# Substitutions in a minibinder against RlpA

The target was the endolytic peptidoglycan transglycosylase RlpA from Ramlibacter cellulosilyticus.

Target sequence: MFMAFAAAQPLPDASTEQAQQVPSELGRGKATWYGAKFHGRRTSSGERFDMHAFTAAHETLPFGTLVRVRNPANGREVVVRINDRAPRLRDRIIDLSRAAASALGFVKAGQAQVVLVER

Starting binder: MSRELRRIYRRFRRIMGGRMSPAAEARLERALNSPDDLVDALDAMAFLAERVLRSGGGSRRFRRRVRRLADARADFDATRDVERLLRRLR

Predicted starting complex, target first:
Amino acid sequence: MFMAFAAAQPLPDASTEQAQQVPSELGRGKATWYGAKFHGRRTSSGERFDMHAFTAAHETLPFGTLVRVRNPANGREVVVRINDRAPRLRDRIIDLSRAAASALGFVKAGQAQVVLVER
Amino acid sequence: MSRELRRIYRRFRRIMGGRMSPAAEARLERALNSPDDLVDALDAMAFLAERVLRSGGGSRRFRRRVRRLADARADFDATRDVERLLRRLR
Repeated sequence: MFMAFAAAQPLPDASTEQAQQVPSELGRGKATWYGAKFHGRRTSSGERFDMHAFTAAHETLPFGTLVRVRNPANGREVVVRINDRAPRLRDRIIDLSRAAASALGFVKAGQAQVVLVER
Repeated sequence: MSRELRRIYRRFRRIMGGRMSPAAEARLERALNSPDDLVDALDAMAFLAERVLRSGGGSRRFRRRVRRLADARADFDATRDVERLLRRLR
């Protein structure tokens, strides 16, 4: 007779296997971007905003944090460094430099749904 | 941007004394340019003001203005009266 523990069941090949492993996901939501109007202005970290650098603003992530930003609509990814602060506004979770948004392919659209992943 | 929204934004900038980050300013301007985002813009302004206050800044006058902003947002959400909103943000 089996013990009271379900651990006596065989380690089933498929039924115990997790769904596809997802890298540590930091969040999902909308990204926007900011550019030339703010170029050269000091960010919340004290660093001057450079629209050509791959940087971003986030509500709470520490300055200097590297974040992989994925655009699922086109499969593009970039890594950005957090150097600024912006409030979370409903589902808007991150504001990218223009360069980062361009690499993700959404400058003209103005916003995109993104996934934030630990680097 | 409507005339009323521009007045609200200018007043908010005066209250903050130029201490908004570039990303926060960009977020607010984007929200203010959307016809459905007035409440979200007010919420973002209130959030930024409270954040400055919690960081150890803020005179009694500044704290009173932050409370007025929060109250005006709540009132506008209920009444949808822009003229009343501008009066409360005075």

All structures and binding effects described here were computed, and none was measured.

## Step 1: R27K and R51F

The R27K/R51F variant had far higher predicted affinity than the starting design and became the incumbent. In binder helix 2, K27 kept arginine's salt bridge to target D95 and its hydrogen bonds to the backbone of P87 and R92. In helix 3, R51 had sat near the like-charged target R85, whereas F51 packed against target E59, A86 and P87.

Trading repulsion for packing plausibly helped, though neither substitution was tested alone. Binder A24 also gained contact with target A86, while binder D37 and D40 lost their salt bridges to target R92 and R90.

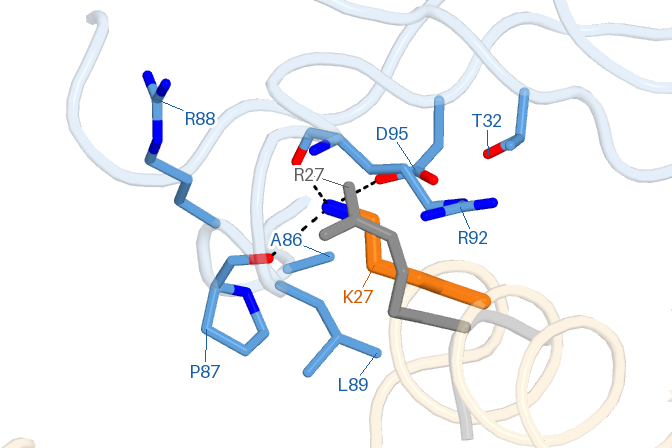
R27K near target P87, L89, R92 and D95, with the old side chain gray, the new one orange and target residues blue. Each close-up shows one of several predicted models, with close polar atoms joined by dashes; a bond that most other predictions lack is treated as absent in the text.

## Step 2: A23L and A24L

This pair was computed to be highly unfavorable for binding and was dropped. In helix 2, A23 had nestled against target Y34 and D84, hydrogen-bonding to D84 through its backbone, and A24 had touched target A86. The variant could not be placed reliably, perhaps because there was too little room for the leucines.

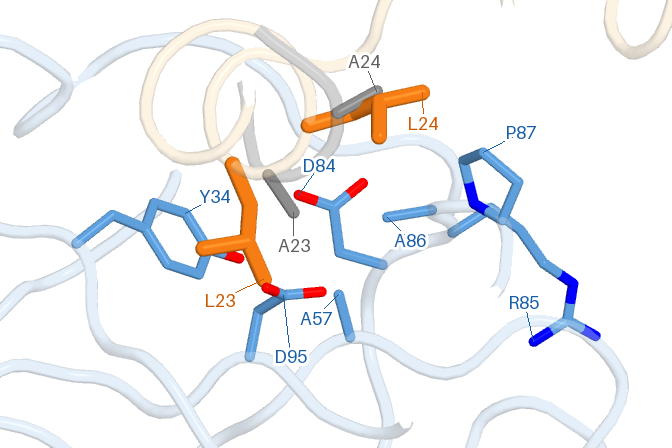
A23L and A24L laid onto the incumbent's pose, near target Y34, D84 and A86.

## Step 3: A23G and A24I

Per the model, A23G with A24I probably lowered affinity sharply, so the incumbent stayed. No dependable binding mode emerged. Glycine removes the methyl group that faced target Y34 and tends to loosen helices, while isoleucine adds bulk beside target A86. Either could have contributed.

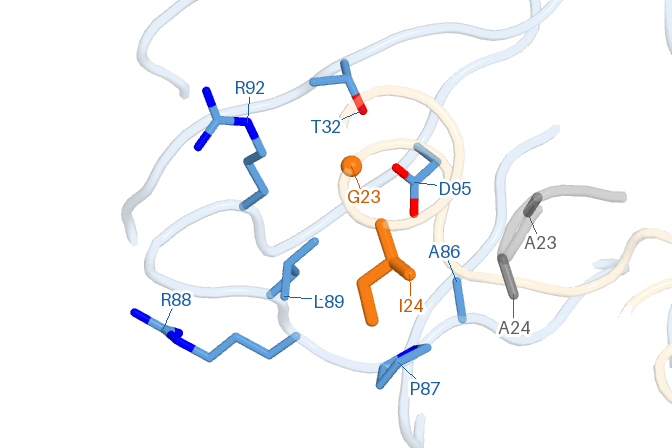
A23G and A24I laid onto the incumbent's pose, with target A86, P87 and L89.

## Step 4: A26V

Had A26V been adopted, the target would be expected to be held far more weakly. Binder A26, in helix 2, had rested against the rings of target Y34 and F38, and with valine the placement became uncertain. I infer a close fit that could not accommodate even a small branched side chain.

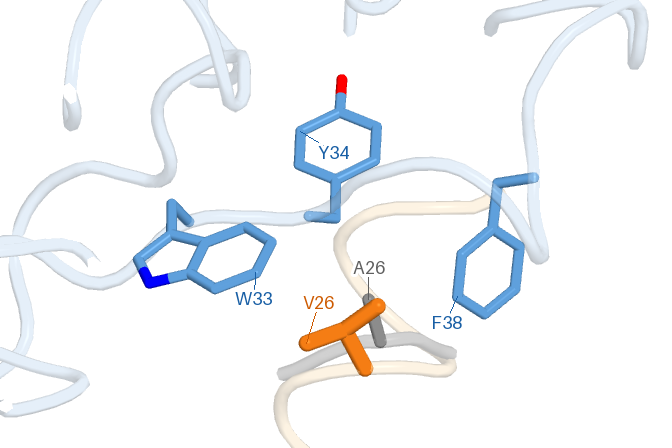
A26V beside target W33, Y34 and F38.

## Step 5: A31T

Predicted affinity following A31T turned out higher, and this variant became the incumbent. A31, in helix 2, had only grazed target L89. Threonine packed against L89 and R90 and hydrogen-bonded to target R92. Its methyl and hydroxyl groups appeared well matched to a loop offering both nonpolar surface and polar partners.

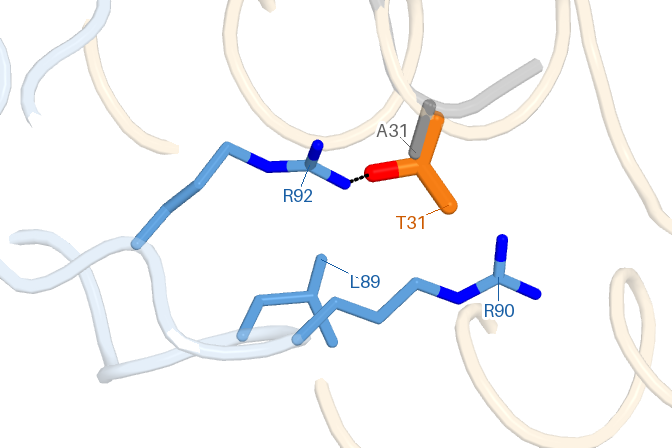
A31T beside target L89, R90 and R92.

## Step 6: A26Q and K27V

The A26Q/K27V variant fell far below the incumbent in modelled affinity. Q26 still contacted target Y34 and F38 and added a hydrogen bond to the W33 backbone. V27, however, kept only the contact with target L89, losing lysine's salt bridge to D95 and its hydrogen bonds to the P87 and R92 backbone. Losing that polar anchor was a likely cost, though extra bulk at binder position 26 may also have hurt.

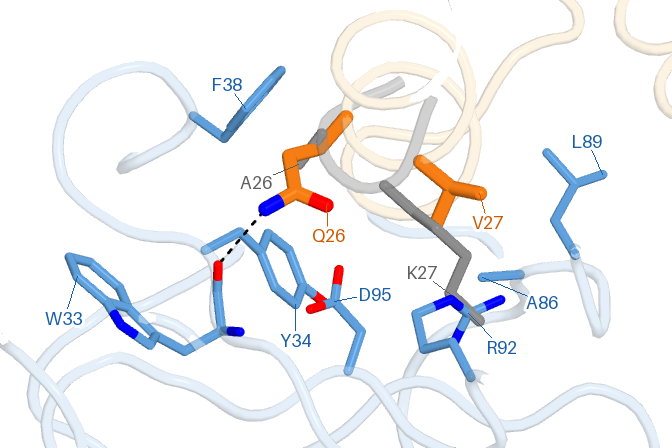
K27V and A26Q with target W33, Y34, F38, L89 and D95.

## Step 7: L28Y and F51I

The predicted effect of L28Y with F51I was strongly unfavorable, and both were discarded. L28, in helix 2, had made no consistent target contact, while F51 had covered target A86 and P87. Isoleucine may have been a poor replacement for the flat ring, but the complex was too uncertain to assign blame.

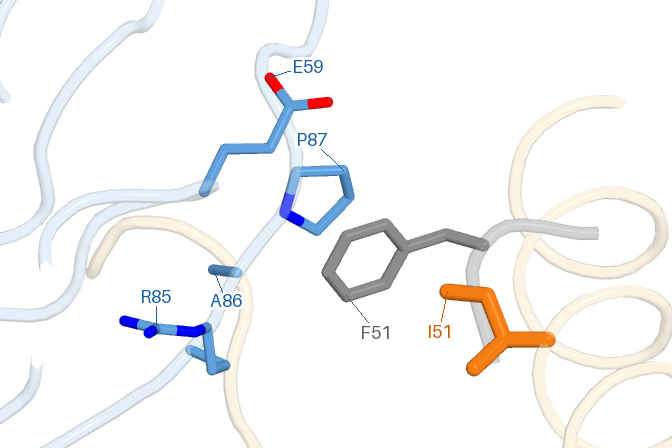
F51I laid onto the incumbent's pose, near target E59, R85, A86 and P87.

## Step 8: A23L and L48F

According to the model, A23L with L48F probably cut affinity severely. Both enlarged side chains already touching the target: A23 at target Y34 and D84, and L48, in helix 3, at target P87. No trustworthy pose resulted. A23L had also featured in step 2, making it a suspect and leaving the effect of L48F unresolved.

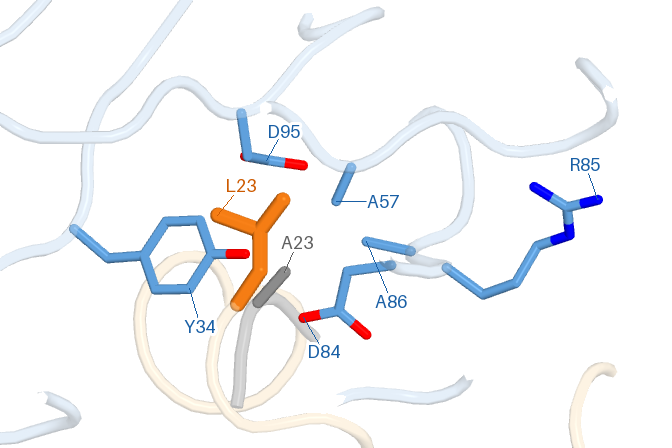
A23L laid onto the incumbent's pose, near target Y34, A57 and D84.

## Step 9: F47Q and L48I

With F47Q and L48I, the target was expected to be held more tightly, and both were carried forward. In helix 3, F47 had touched target P87 and L89, whereas Q47 touched only L89. I48 preserved leucine's packing against P87. Binder A44 gained contact with target L89, and F51 with target R85. The helix may have settled more comfortably against this loop, but neither substitution can take sole credit.

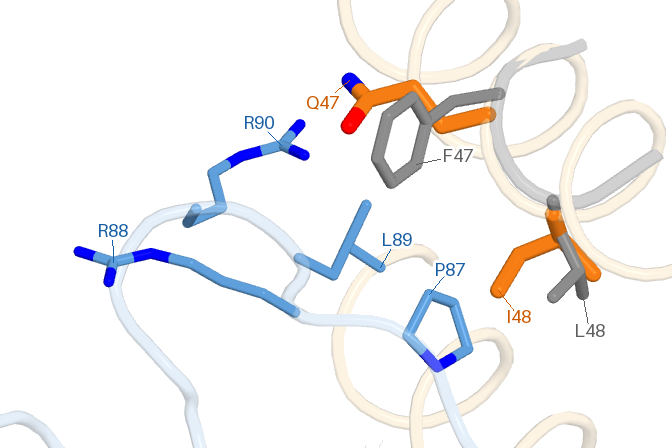
F47Q and L48I beside target P87, R88, L89 and R90.

## Step 10: A26H and I48Q

Computed affinity after A26H and I48Q came out far lower, leaving the incumbent in place. H26 retained contact with target Y34 and F38 and added hydrogen bonds to T32 and the W33 backbone, but binder R30 lost its own bond to that backbone. Q48 merely brushed target P87, where isoleucine had packed, and binder F51 lost contact with target E59. The new hydrogen bonds apparently could not offset the disturbed fit.

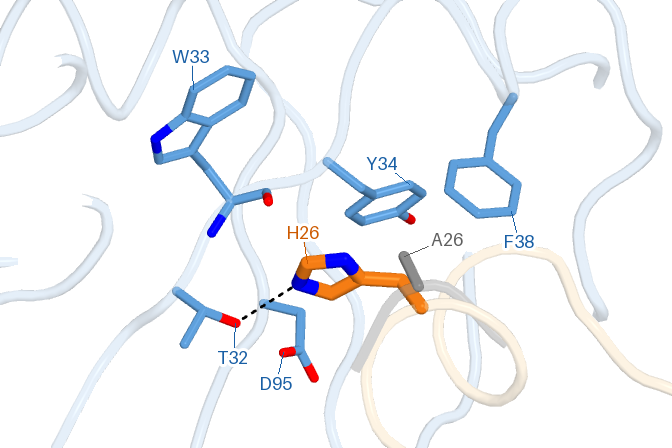
A26H among target T32, W33, Y34 and F38.

## Step 11: A23Y

The A23Y variant had far lower predicted affinity than the incumbent and was rejected. The model found no convincing placement for it. Because position 23 changed alone, this was the clearest evidence that the space against target Y34 and D84 suited alanine and could not take a large ring.

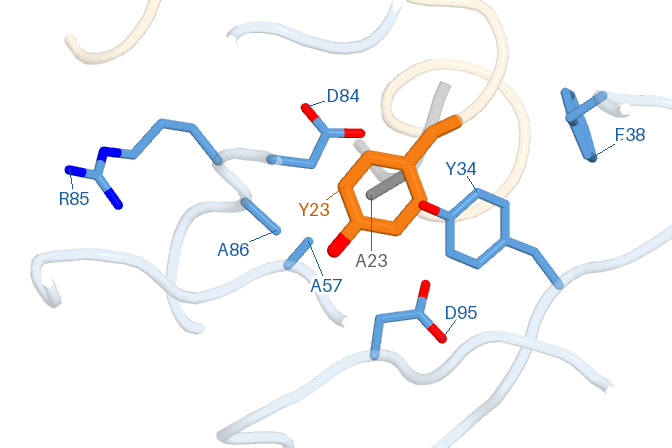
A23Y near target Y34, A57, D84 and D95.

## Step 12: A24V and E29R

This combination was modelled as very unfavorable for binding and was not kept. Its pose was unreliable, so only the old contacts offered clues. E29, in helix 2, had formed a salt bridge with target K37, which arginine would replace with like charges. Valine may also have crowded target A86.

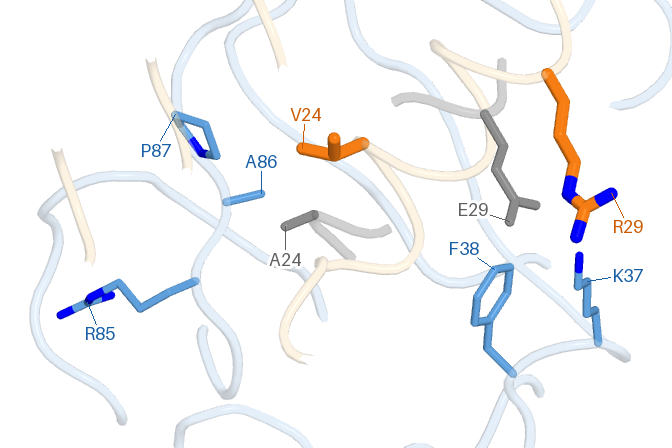
A24V and E29R laid onto the incumbent's pose, near target K37 and A86.

## Step 13: S21L and E25D

Per the model, S21L with E25D probably weakened binding greatly, and it gave no well-defined complex. S21, in the loop before helix 2, had hydrogen-bonded to the backbone of target R85, which leucine's side chain cannot do. E25 had packed against target F38 and paired with R41. Aspartate kept the charge but shortened the reach, so both changes were possible culprits.

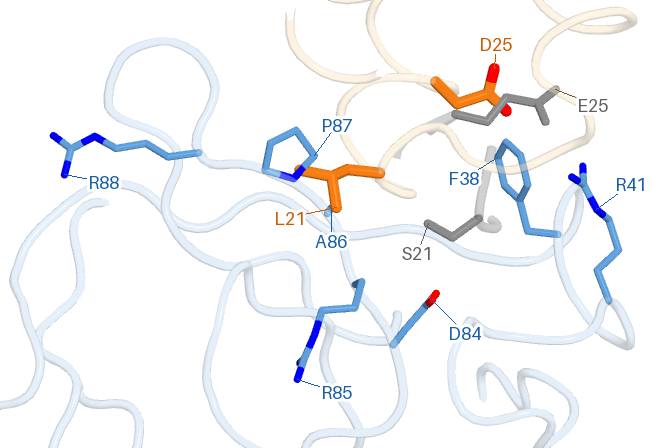
S21L and E25D laid onto the incumbent's pose, near target F38, R41 and R85.

## Step 14: P22W and A23M

Adopting P22W and A23M would have left the target far more weakly held, by prediction. P22, at the start of helix 2, had fitted among target Y34, F38, R41, R42 and T43, but tryptophan reached only F38 and R41. M23 lost alanine's contacts with target D84. The binder shifted, gaining some contacts through its preceding loop while E25 lost target F38 and R41. The larger residues seemed to have pushed the helix out of its seat.

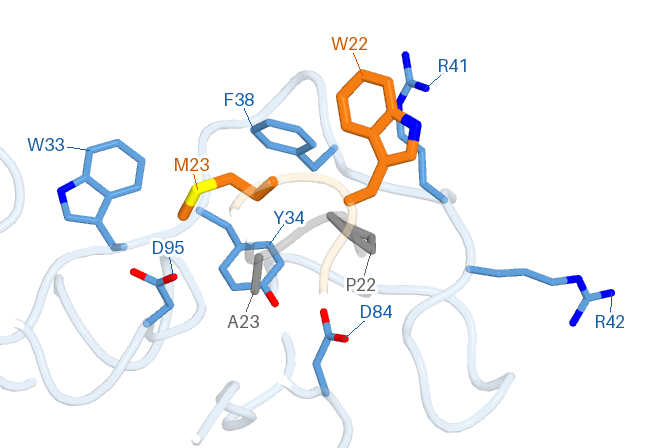
P22W and A23M near target Y34, F38, R41 and D84.

## Step 15: E25M

Predicted affinity following E25M was essentially unchanged, so the incumbent kept E25. Methionine preserved the packing against target F38 but gave up the salt bridge to R41. That bridge therefore looked dispensable, at least when a long nonpolar side chain still covered the ring.

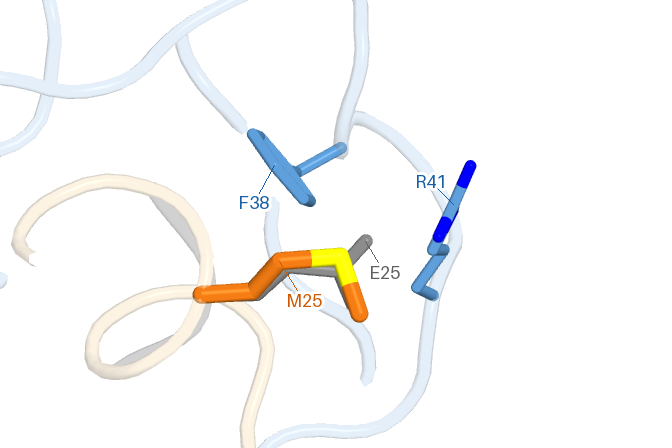
E25M beside target F38 and R41.

## Step 16: L28F and R30N

The L28F/R30N variant came in far below the incumbent in computed affinity. L28 had only skimmed target L89, and F28 found no lasting contact. R30, in helix 2, had packed against target T32 and G110 and hydrogen-bonded to the backbone of W33 and G110. The shorter N30 hardly reached the target, and binder T31 lost its packing against target L89. Arginine's lost reach was the likelier cause, although it was not isolated.

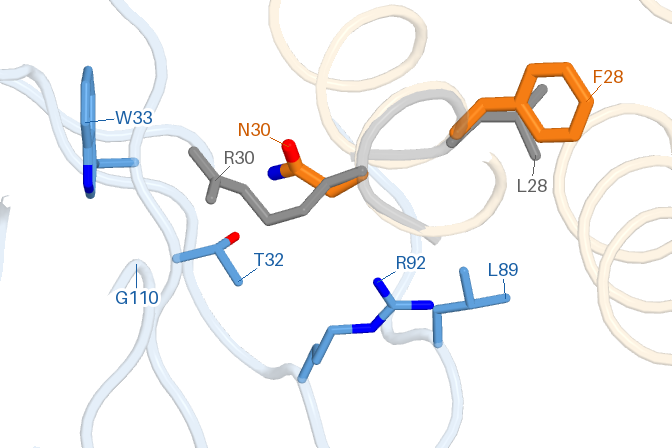
R30N and L28F with target T32, W33, L89 and G110.

## Step 17: P22A

The modelled effect of P22A was strongly unfavorable, and proline stayed. Alanine kept contact with target F38 but lost Y34, R41, R42 and T43. Together with the tryptophan variant, this suggested that proline's compact ring fitted the site particularly well.

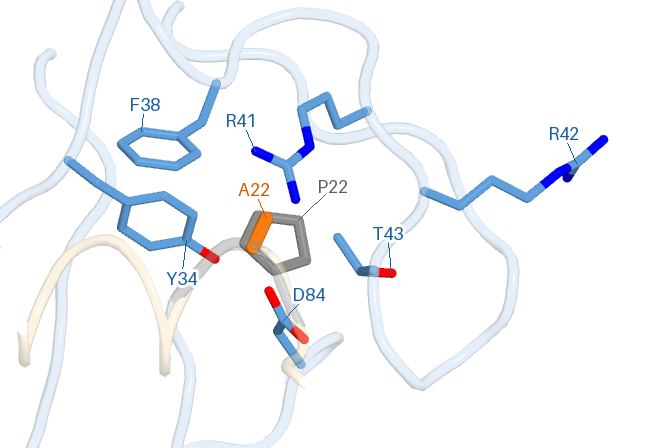
P22A near target Y34, F38, R41, R42 and T43.

## Step 18: A24I

By the model's estimate, A24I probably lowered affinity, though less drastically than the paired substitutions involving this position. It was not kept. Isoleucine retained contact with target A86 and added P87, so the contacts did not explain the loss. Mild crowding was one possibility.

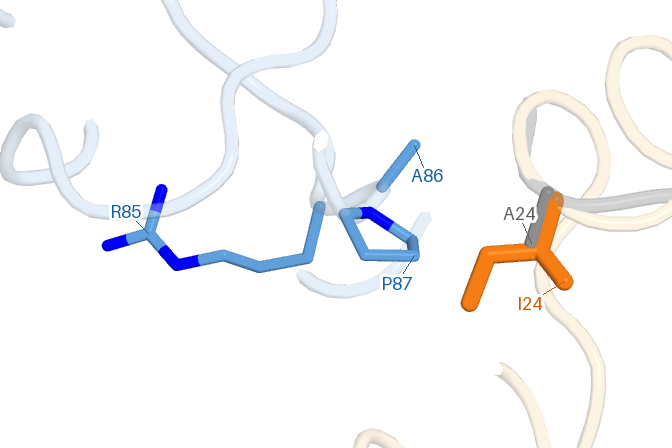
A24I beside target R85, A86 and P87.

## The final design and what RlpA wants

The best design was the one from step 9, carrying R27K, A31T, F47Q, L48I and R51F. Its predicted binding was far stronger than that of the start, and its interface was modelled with confidence.

Final binder: MSRELRRIYRRFRRIMGGRMSPAAEAKLERTLNSPDDLVDALDAMAQIAEFVLRSGGGSRRFRRRVRRLADARADFDATRDVERLLRRLR

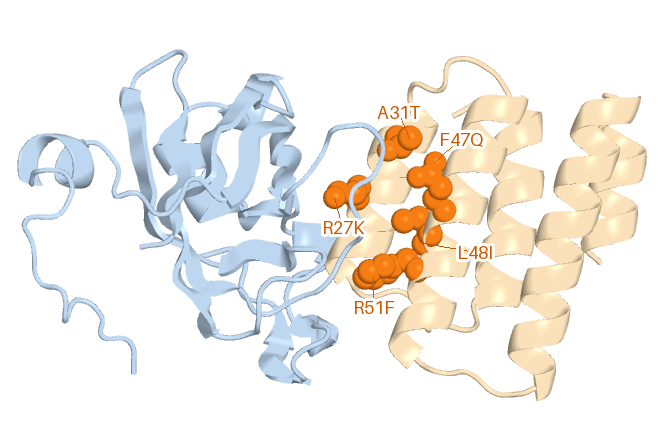
The final complex, with the target pale blue, the binder pale orange and side chains that differ from the start as orange spheres.

The predictions favored a compact binder face against target Y34, F38 and D84 to A86: proline at 22 and alanines at 23, 24 and 26. Every variant that enlarged one of these fared worse, even when it added contacts, and shrinking P22 was also costly.

Around that face, the favored designs had polar side chains able to reach their partners: binder K27 to target D95 and nearby backbone, R30 to the backbone of target W33 and G110, and T31 to target R92. Binder S21 and E29 were also worth retaining, although they were only changed in pairs. Position 25 accepted either glutamate or methionine against target F38.

On helix 3, the predictions favored F51 and I48 against target P87, with Q47 beside target L89, though these arrived in paired substitutions. They argued against adding bulk to the close-fitting face of helix 2, shortening binder residues 27 and 30, or placing positive charge beside target K37 or R85.